# Editing a minibinder against an eCIS core domain-containing protein

Target, an eCIS core domain-containing protein or possibly one domain of it: MARLYAETHDPLYNIVPDWILEGTETQIRVPERVLCVTCTDIHPSANRLVKIGSNPEPGLIILHPDYYEPRTATGEALRAHELYHVWQREVYPNFEQRFLQAAKETEEAGLEPWENPFERPAYEFEVEVKEHLLAKGYPAAWSS

Starting minibinder, 63 residues: MIKYEDIIRIYRFLKKKFPDKNIKKLEADEETKEAYVYFEDGAVVVVDYDKEEGEPLKILKVI

Structure prediction before any mutation:
């Protein structure tokens, strides 16, 4: 029997929900569909902080399978964090280079990685989405 | 096991080959090192990702 390590578990999860686009104070613009793939090998570098989500291409989100959790406040908030990066790629020319340069400057300044000016607002959006969905009665989850 | 970089290479390759198609699902078979990529229009493309860095990816089959 073939063993599958990377897959989209739910094709409907690729559809960007209206609540991300309409129900939050912060508004972002993203494609209607963004492919989400899970992969256990999301942090291969020993010199990087452990990542549980990534937006490596404009229409691609890769999540660690332990954090892929549709229809929970925490799981959807993680997707929203990565969707914020999808939007940043549309807004900022050469976004990846800008992000990496800002990450380097943050590290050289002795600041935490989330102080990167391109990362901080994605975390703030993640918190906003989580709180929004909790208020709507979504379960909190990630083994909570 | 499929690596993070393999997924990116497969995605880039297929977006270049089929820029107007939306990928619905990607499944990787660890035994054969083949990725089954399902498009929303119903097409299925099988990609051999058992390639060295720098080697071009190959479509084995279109279903």
């Amino acid at each position: 029997m073939a063993r599958l390590y990377a897959e989209t578990h739910d094709p409907l999860y690729n559809i960007v929900p209206d609540w991300i686009l309409e129900g939050t104070e912060t508004q972002i613009r993203v494609p209607e569909r963004v492919l989400c793939v899970t992969c256990t090998d999301i942090h291969p570098s020993a010199n990087r902080l452990v990542k549980i989500g990534s937006n490596p291409e404009p229409g691609l989100i890769i999540l660690h399978p332990d954090y892929y959790e549709p229809r929970t406040a925490t799981g959807e908030a993680l997707r929203a964090h990565e969707l914020y990066h999808v939007w940043q790629r549309e807004v900022y020319p050469n976004f990846e280079q800008r992000f990496l340069q800002a990450a380097k400057e943050t590290e050289e300044a002795g600041l935490e990685p989330w102080e990167n000016p391109f990362e901080r607002p994605a975390y703030e959006f993640e918190v906003e989405v989580k709180e929004h969905l909790l208020a709507k009665g979504y379960p909190a989850a990630w083994s909570s | 096991m499929i690596k993070y970089e393999d997924i990116i290479r497969i995605y880039r390759f297929l977006k270049k080959k089929f820029p107007d198609k939306n990928i619905k699902k990607l499944e990787a078979d660890e035994e054969t090192k083949e990725a089954y990529v399902y498009f929303e229009d119903g097409a299925v493309v099988v990609v051999d990702y058992d390639k060295e860095e720098g080697e071009p990816l190959k479509i084995l089959k279109v279903i």

The binder's first helix lies across a largely nonpolar target surface that includes Leu35, Val37, Cys39, Ile42, Pro56, Leu60 and Ile62, along with the acidic Asp41 and Glu57. Its first strand pairs with the target backbone at Ala6 and Thr8, and its loops reach target Tyr5 and Arg33.

All structures and binding changes here are computed, not measured. Each step edits the parent, meaning the best design so far.

## Y4D/E40D

Y4D/E40D is predicted to weaken binding. Binder Tyr4 rests against target Ile42, Pro56 and Ile62 and hydrogen-bonds to Ser54, whereas aspartate reaches only target Asp41. A short acid is probably a poor substitute for a ring on this nonpolar patch. Binder Asp40 keeps the salt bridge to target Arg33 but loses the packing of the longer glutamate. The starting design remains the parent.

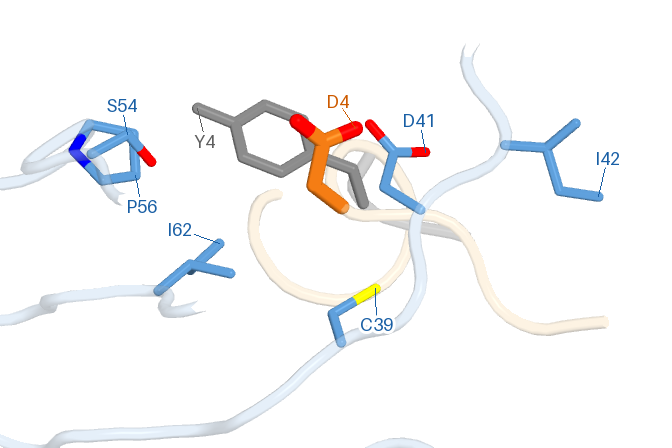
Y4D, with the old side chain in gray, the new one in orange, and target residues including Asp41, Ile42 and Ser54 in blue. These views use one predicted model apiece and draw its polar contacts as dashes; some don't hold up in repeat predictions, and the text doesn't count them.

## K3N/K24Q/E40K

K3N/K24Q/E40K gives a poorer predicted binder and is dropped. Binder Asn3 still touches target Asp41, but Gln24 loses the packing on target Pro11 and the backbone hydrogen bond to target Asn14. E40K removes the salt bridge to target Arg33, as expected when an acid becomes a base. Either loss could contribute.

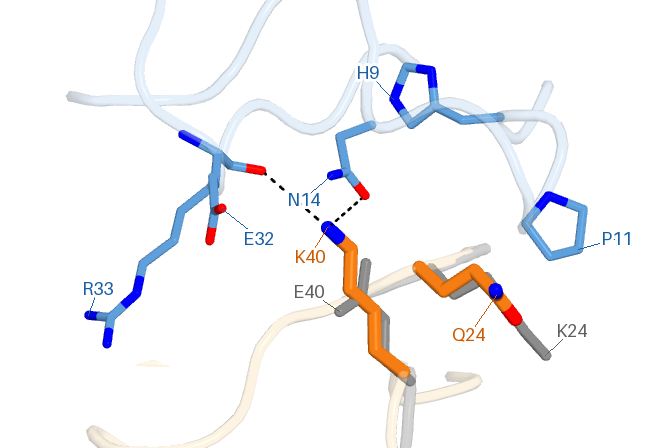
K24Q and E40K, with target Pro11, Asn14 and Arg33.

## I7L/Y11Q/I23P

I7L/Y11Q/I23P is expected to reduce affinity, so the parent stays. Binder Leu7 keeps the same partners as isoleucine, and Pro23 adds a backbone hydrogen bond to target Asn14. Binder Gln11 hydrogen-bonds to the target backbone at Pro58 and Gly59 but gives up the tyrosine's packing on target Leu35, Glu57 and Gly59. The new polar contacts may not repay that loss, and binder Glu40 also parts from target Arg33.

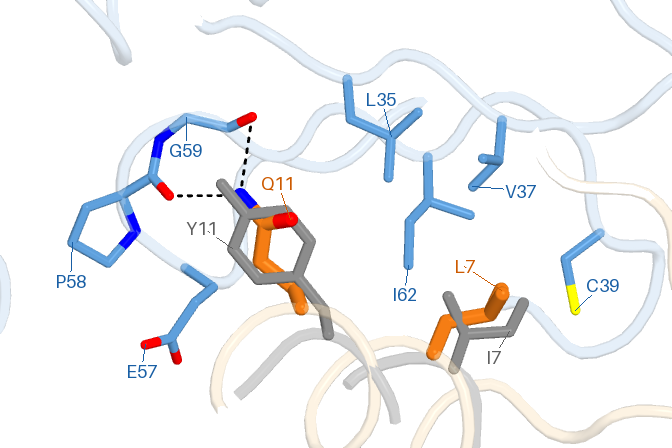
Y11Q and I7L, with target Leu35, Val37, Pro58, Gly59 and Ile62.

## N22F/D29P/E30F

N22F/D29P/E30F is predicted to stabilize the complex and becomes the parent. Binder positions 22 and 29 previously only graze the target; now Phe22 lies against target Arg33 and Pro29 against target Leu4. Binder Phe30 gives up the glutamate's hydrogen bond to target Tyr5, but packs against both Tyr5 and Arg3 of the target and pairs with the Arg3 backbone.

Aromatic rings stack well on arginine and tyrosine, and proline may steady the end of the strand. The gain cannot be assigned to any single edit.

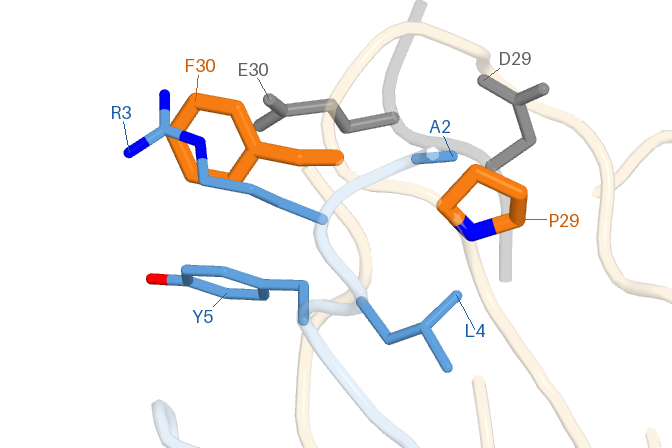
D29P and E30F, with target Ala2, Arg3, Leu4 and Tyr5.

## M1G/K24M

M1G/K24M yields a better predicted binder, and both edits are carried forward. Binder Met24 keeps the backbone hydrogen bond to target Asn14 and touches target Pro11, which the lysine in this parent does not. Binder Gly1 loses the methionine's contact with target Tyr5, while binder Ile2 and Ile7 settle against target Ala6. The added nonpolar packing may outweigh this and the losses along the binder's strand at positions 27 to 29.

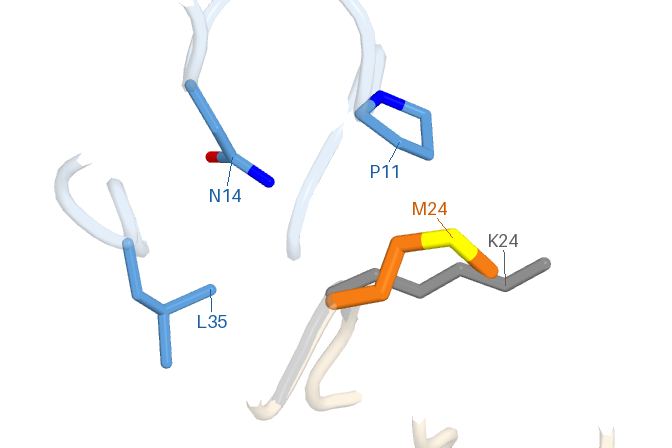
K24M, with target Pro11, Asn14 and Leu35.

## K3M/K25R/A28V

K3M/K25R/A28V is predicted to destabilize the complex and is not kept. Each new side chain gains a partner: binder Met3 meets target Tyr5, Arg25 meets target Pro11, and Val28 packs against target Ala6. However, binder Ile2 leaves target Tyr5 and Ala6, and binder Tyr4 loses its backbone hydrogen bond to target Asp41. The new side chains may compete with the start of the helix for the same surface.

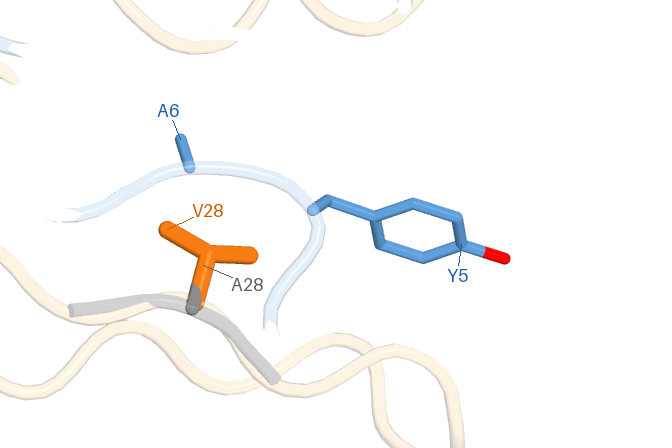
A28V, with target Tyr5 and Ala6.

## G1W/Y11S

With G1W/Y11S, affinity is expected to fall sharply, and the parent is unchanged. Binder Tyr11 spans target Leu35, Glu57, Gly59 and Leu60, while serine scarcely reaches the last of these. Binder Trp1 gains contact with target Tyr5. Losing the broad ring at position 11 is the likelier cause, in line with the step containing Y11Q, though neither isolates it.

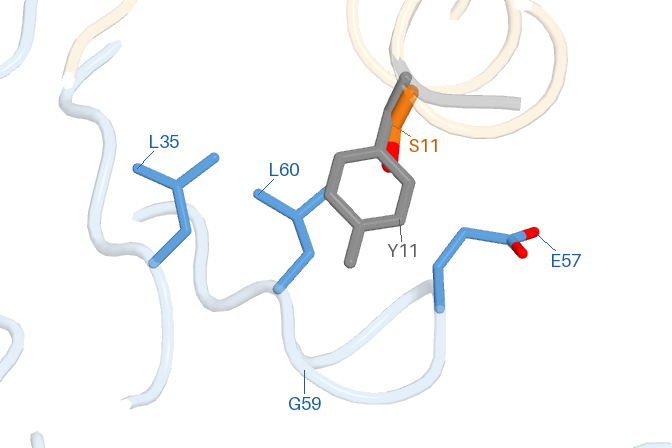
Y11S, with target Leu35, Glu57, Gly59 and Leu60.

## Y4I/V46I

Y4I/V46I is a poorer predicted binder than the parent and is set aside. Binder Ile4 still covers target Ile42 and Ile62, but loses target Pro56 and the hydrogen bond to target Ser54. Binder position 46 makes no lasting target contact with either side chain. This suggests that position 4 benefits from tyrosine's reach and hydroxyl as well as its nonpolar surface, although V46I could act within the binder.

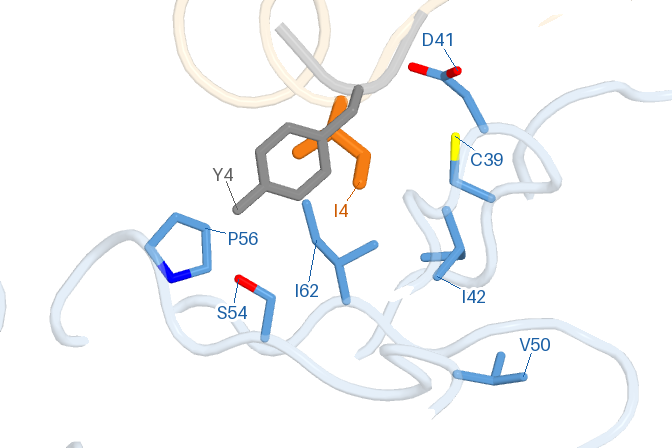
Y4I, with target Ile42, Ser54, Pro56 and Ile62.

## I7T/F22Y

I7T/F22Y is predicted to weaken binding greatly, and neither edit is retained. Binder Thr7 keeps target Ile62 and picks up Val37, but leaves target Ala6 and Cys39. Binder Tyr22 holds only target Arg33, where phenylalanine also touches target Asn14 and Leu35. The backbone pairing of binder Leu26 with target Thr8 disappears too. Both edits introduce a hydroxyl where nonpolar packing may matter more.

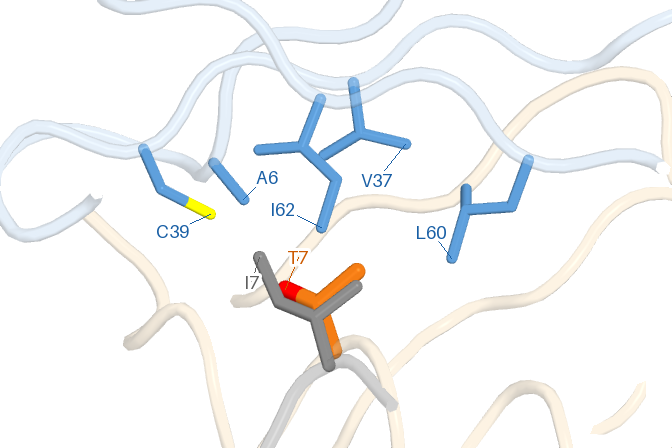
I7T, with target Ala6, Val37, Cys39 and Ile62.

## I2V/I7T/L26M

I2V/I7T/L26M makes a much poorer predicted binder and is discarded. The shorter binder Val2 loses target Tyr5 and Ala6, and Thr7 retains only target Ile62. Binder Met26 touches target Leu35 instead of Val37 and no longer hydrogen-bonds to target Thr8. Helix packing and strand pairing seem to loosen together, as in the other step containing I7T.

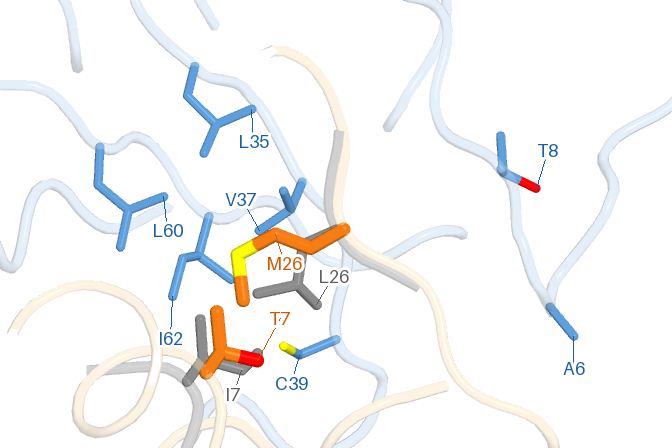
I7T and L26M, with target Thr8, Leu35, Val37 and Ile62.

## I2Q/M24Q/E52P

I2Q/M24Q/E52P is expected to enhance affinity and becomes the parent. Binder Gln2 trades packing on target Tyr5 and Ala6 for a backbone hydrogen bond to target Asp41. The backbone of binder Lys3 also bonds to that aspartate as binder Tyr4 lets go, and binder Lys3 and Ile7 now touch target Tyr5. An acid suits the exposed amides at the start of a helix, so this rearrangement may help.

Binder Pro52 has no persistent target contact. Binder Gln24 keeps the methionine's contacts with target Pro11 and Asn14, so their earlier loss with K24Q appears to depend on context.

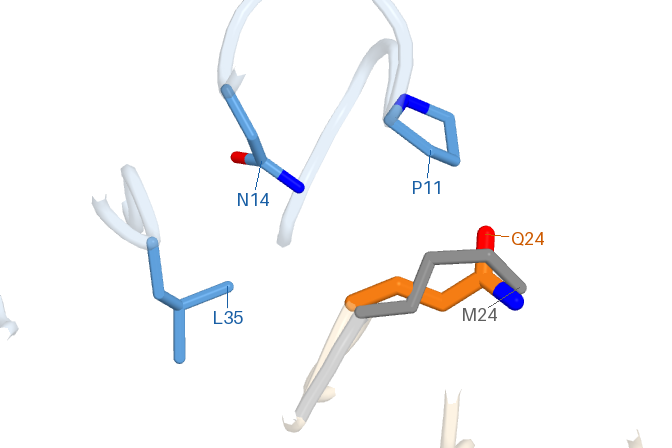
M24Q, with target Pro11, Asn14 and Leu35.

## Y4V/I23V/Y49R

Y4V/I23V/Y49R is predicted to destabilize the complex, leaving the parent in place. Binder Val4 sits by target Cys39, Asp41 and Ile42, losing the tyrosine's reach to target His43, Ser54, Pro56 and Ile62. Binder Val23 still touches target Leu35, and Arg49 keeps a hydrogen bond to target Tyr5 while adding packing there. The shortened side chain at position 4 is the most plausible cost.

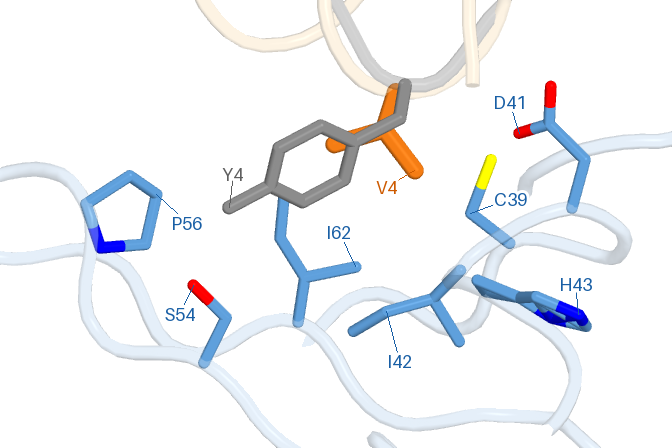
Y4V, with target Ile42, His43, Ser54, Pro56 and Ile62.

## I7K/F30I

A large drop in affinity is predicted for I7K/F30I, which is not carried forward. Binder Lys7 forms a salt bridge with target Glu7 and touches Cys39, but abandons target Tyr5, Ala6 and Ile62. Binder Ile30 merely brushes target Leu4, losing the phenylalanine's hold on target Arg3 through Tyr5. The new charge pair apparently cannot replace the packing lost at these positions.

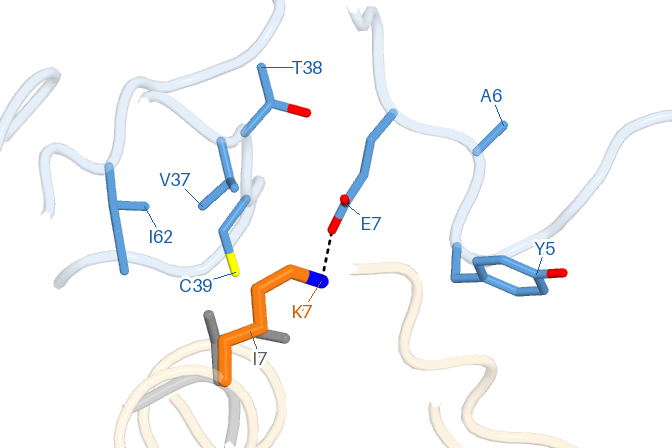
I7K, with target Tyr5, Ala6, Glu7, Cys39 and Ile62.

## I8E/F30N

I8E/F30N is predicted to destabilize the complex severely, so the parent stands. Binder Ile8 lies against target Pro56 and Glu57; glutamate keeps the former contact but puts a like charge beside the latter. Binder Asn30 loses the contacts with target Arg3 through Tyr5. The binder also shifts on the target, and its Gln2 and Lys3 lose their hydrogen bonds to target Asp41. Repulsion and the missing ring may both contribute.

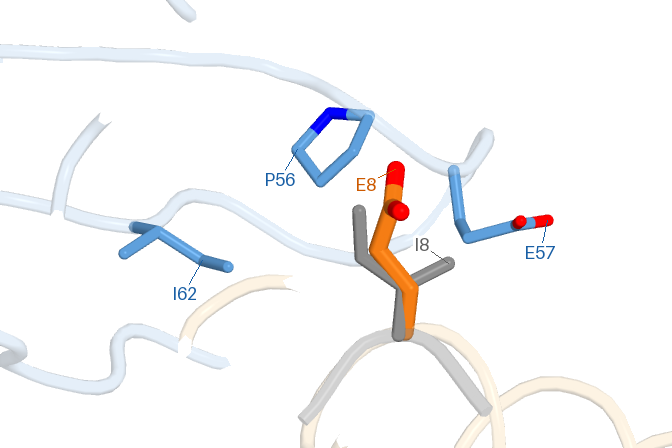
I8E, with target Pro56, Glu57 and Ile62.

## K3L/Y4I/R12H

K3L/Y4I/R12H is expected to reduce affinity and is dropped. Binder Leu3 preserves the lysine's packing but not its backbone hydrogen bond to target Asp41. Binder Ile4 again falls short of target Ser54 and Pro56, and His12 replaces the salt bridge to target Glu57 with a hydrogen bond. Each edit gives something up, so the cost may be shared.

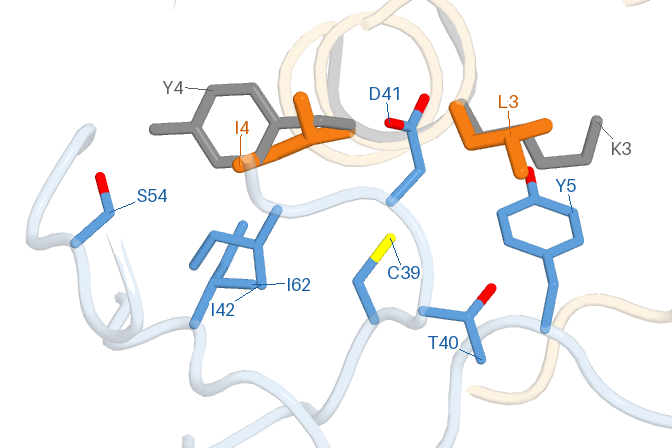
Y4I and K3L, with target Tyr5, Asp41, Ile42, Ser54 and Ile62.

## F30Y/E40R

F30Y/E40R is a far poorer predicted binder, and the parent is kept. Despite adding only a hydroxyl, binder Tyr30 loses the hold on target Arg3, Leu4 and Tyr5; the contacts do not explain why. Binder Arg40 loses the salt bridge to target Arg33, as lysine does earlier. The effects of the ring change and the charge reversal cannot be separated.

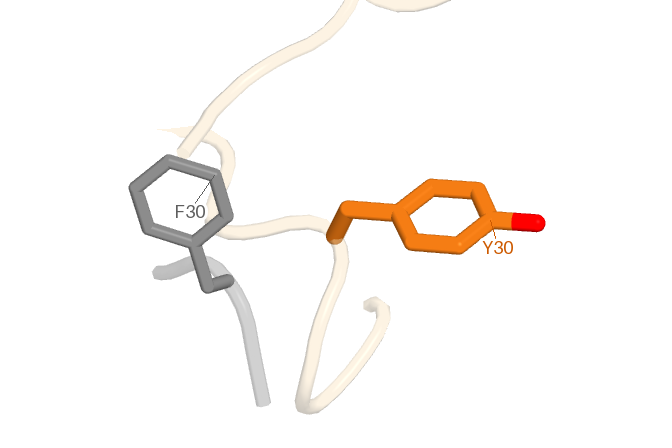
F30Y, with the old binder laid onto the new pose and no target residue near enough to draw.

## Q24S/K25T

Q24S/K25T leaves predicted binding about the same and does not replace the parent. Binder Ser24 loses target Pro11 but keeps the backbone hydrogen bond to target Asn14, and Thr25 touches target Thr8 as the lysine does. These positions seem to tolerate smaller polar side chains.

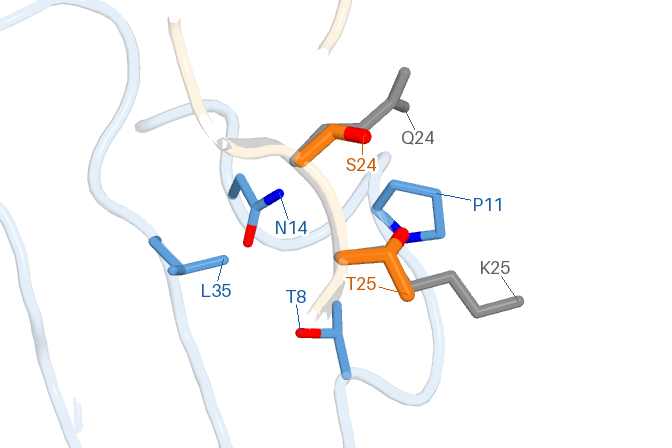
Q24S and K25T, with target Thr8, Pro11, Asn14 and Leu35.

## The final design

The best design comes from the I2Q/M24Q/E52P step: GQKYEDIIRIYRFLKKKFPDKFIQKLEAPFETKEAYVYFEDGAVVVVDYDKPEGEPLKILKVI

Relative to the start it carries M1G/I2Q/N22F/K24Q/D29P/E30F/E52P. It is a far better predicted binder, and its interface is modelled with confidence.

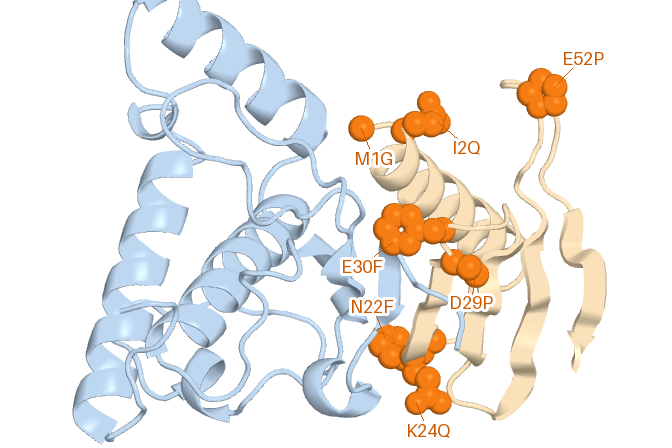
The final complex, with the target in pale blue, the binder in pale orange, and side chains that differ from the start as orange spheres.

## What this target wants from a binder

Every step combines edits, so preferences at single positions are inferences. On the binder's helix, the predictions favor tyrosine at position 4, reaching from target Ile42 and Ile62 to Ser54 and Pro56, and tyrosine at 11, covering target Leu35 and Leu60. They favor nonpolar side chains such as isoleucine at 7 and 8, arginine at 12 beside target Glu57, and a helix start that offers its backbone to target Asp41.

Along the binder's strand, they favor backbone pairing from Leu26 and Ala28 to target Thr8, Ala6 and Tyr5, extended by binder Pro29 and Phe30 toward target Arg3. Phenylalanine at binder position 22 and glutamate at 40 suit target Arg33, while binder positions 24 and 25 allow more variety.

The predictions disfavor smaller side chains at binder positions 4 and 11, polar or charged ones at 7, an acid at 8 and a base at 40. Every design that replaces binder Phe30, even with tyrosine, is predicted to bind much more weakly.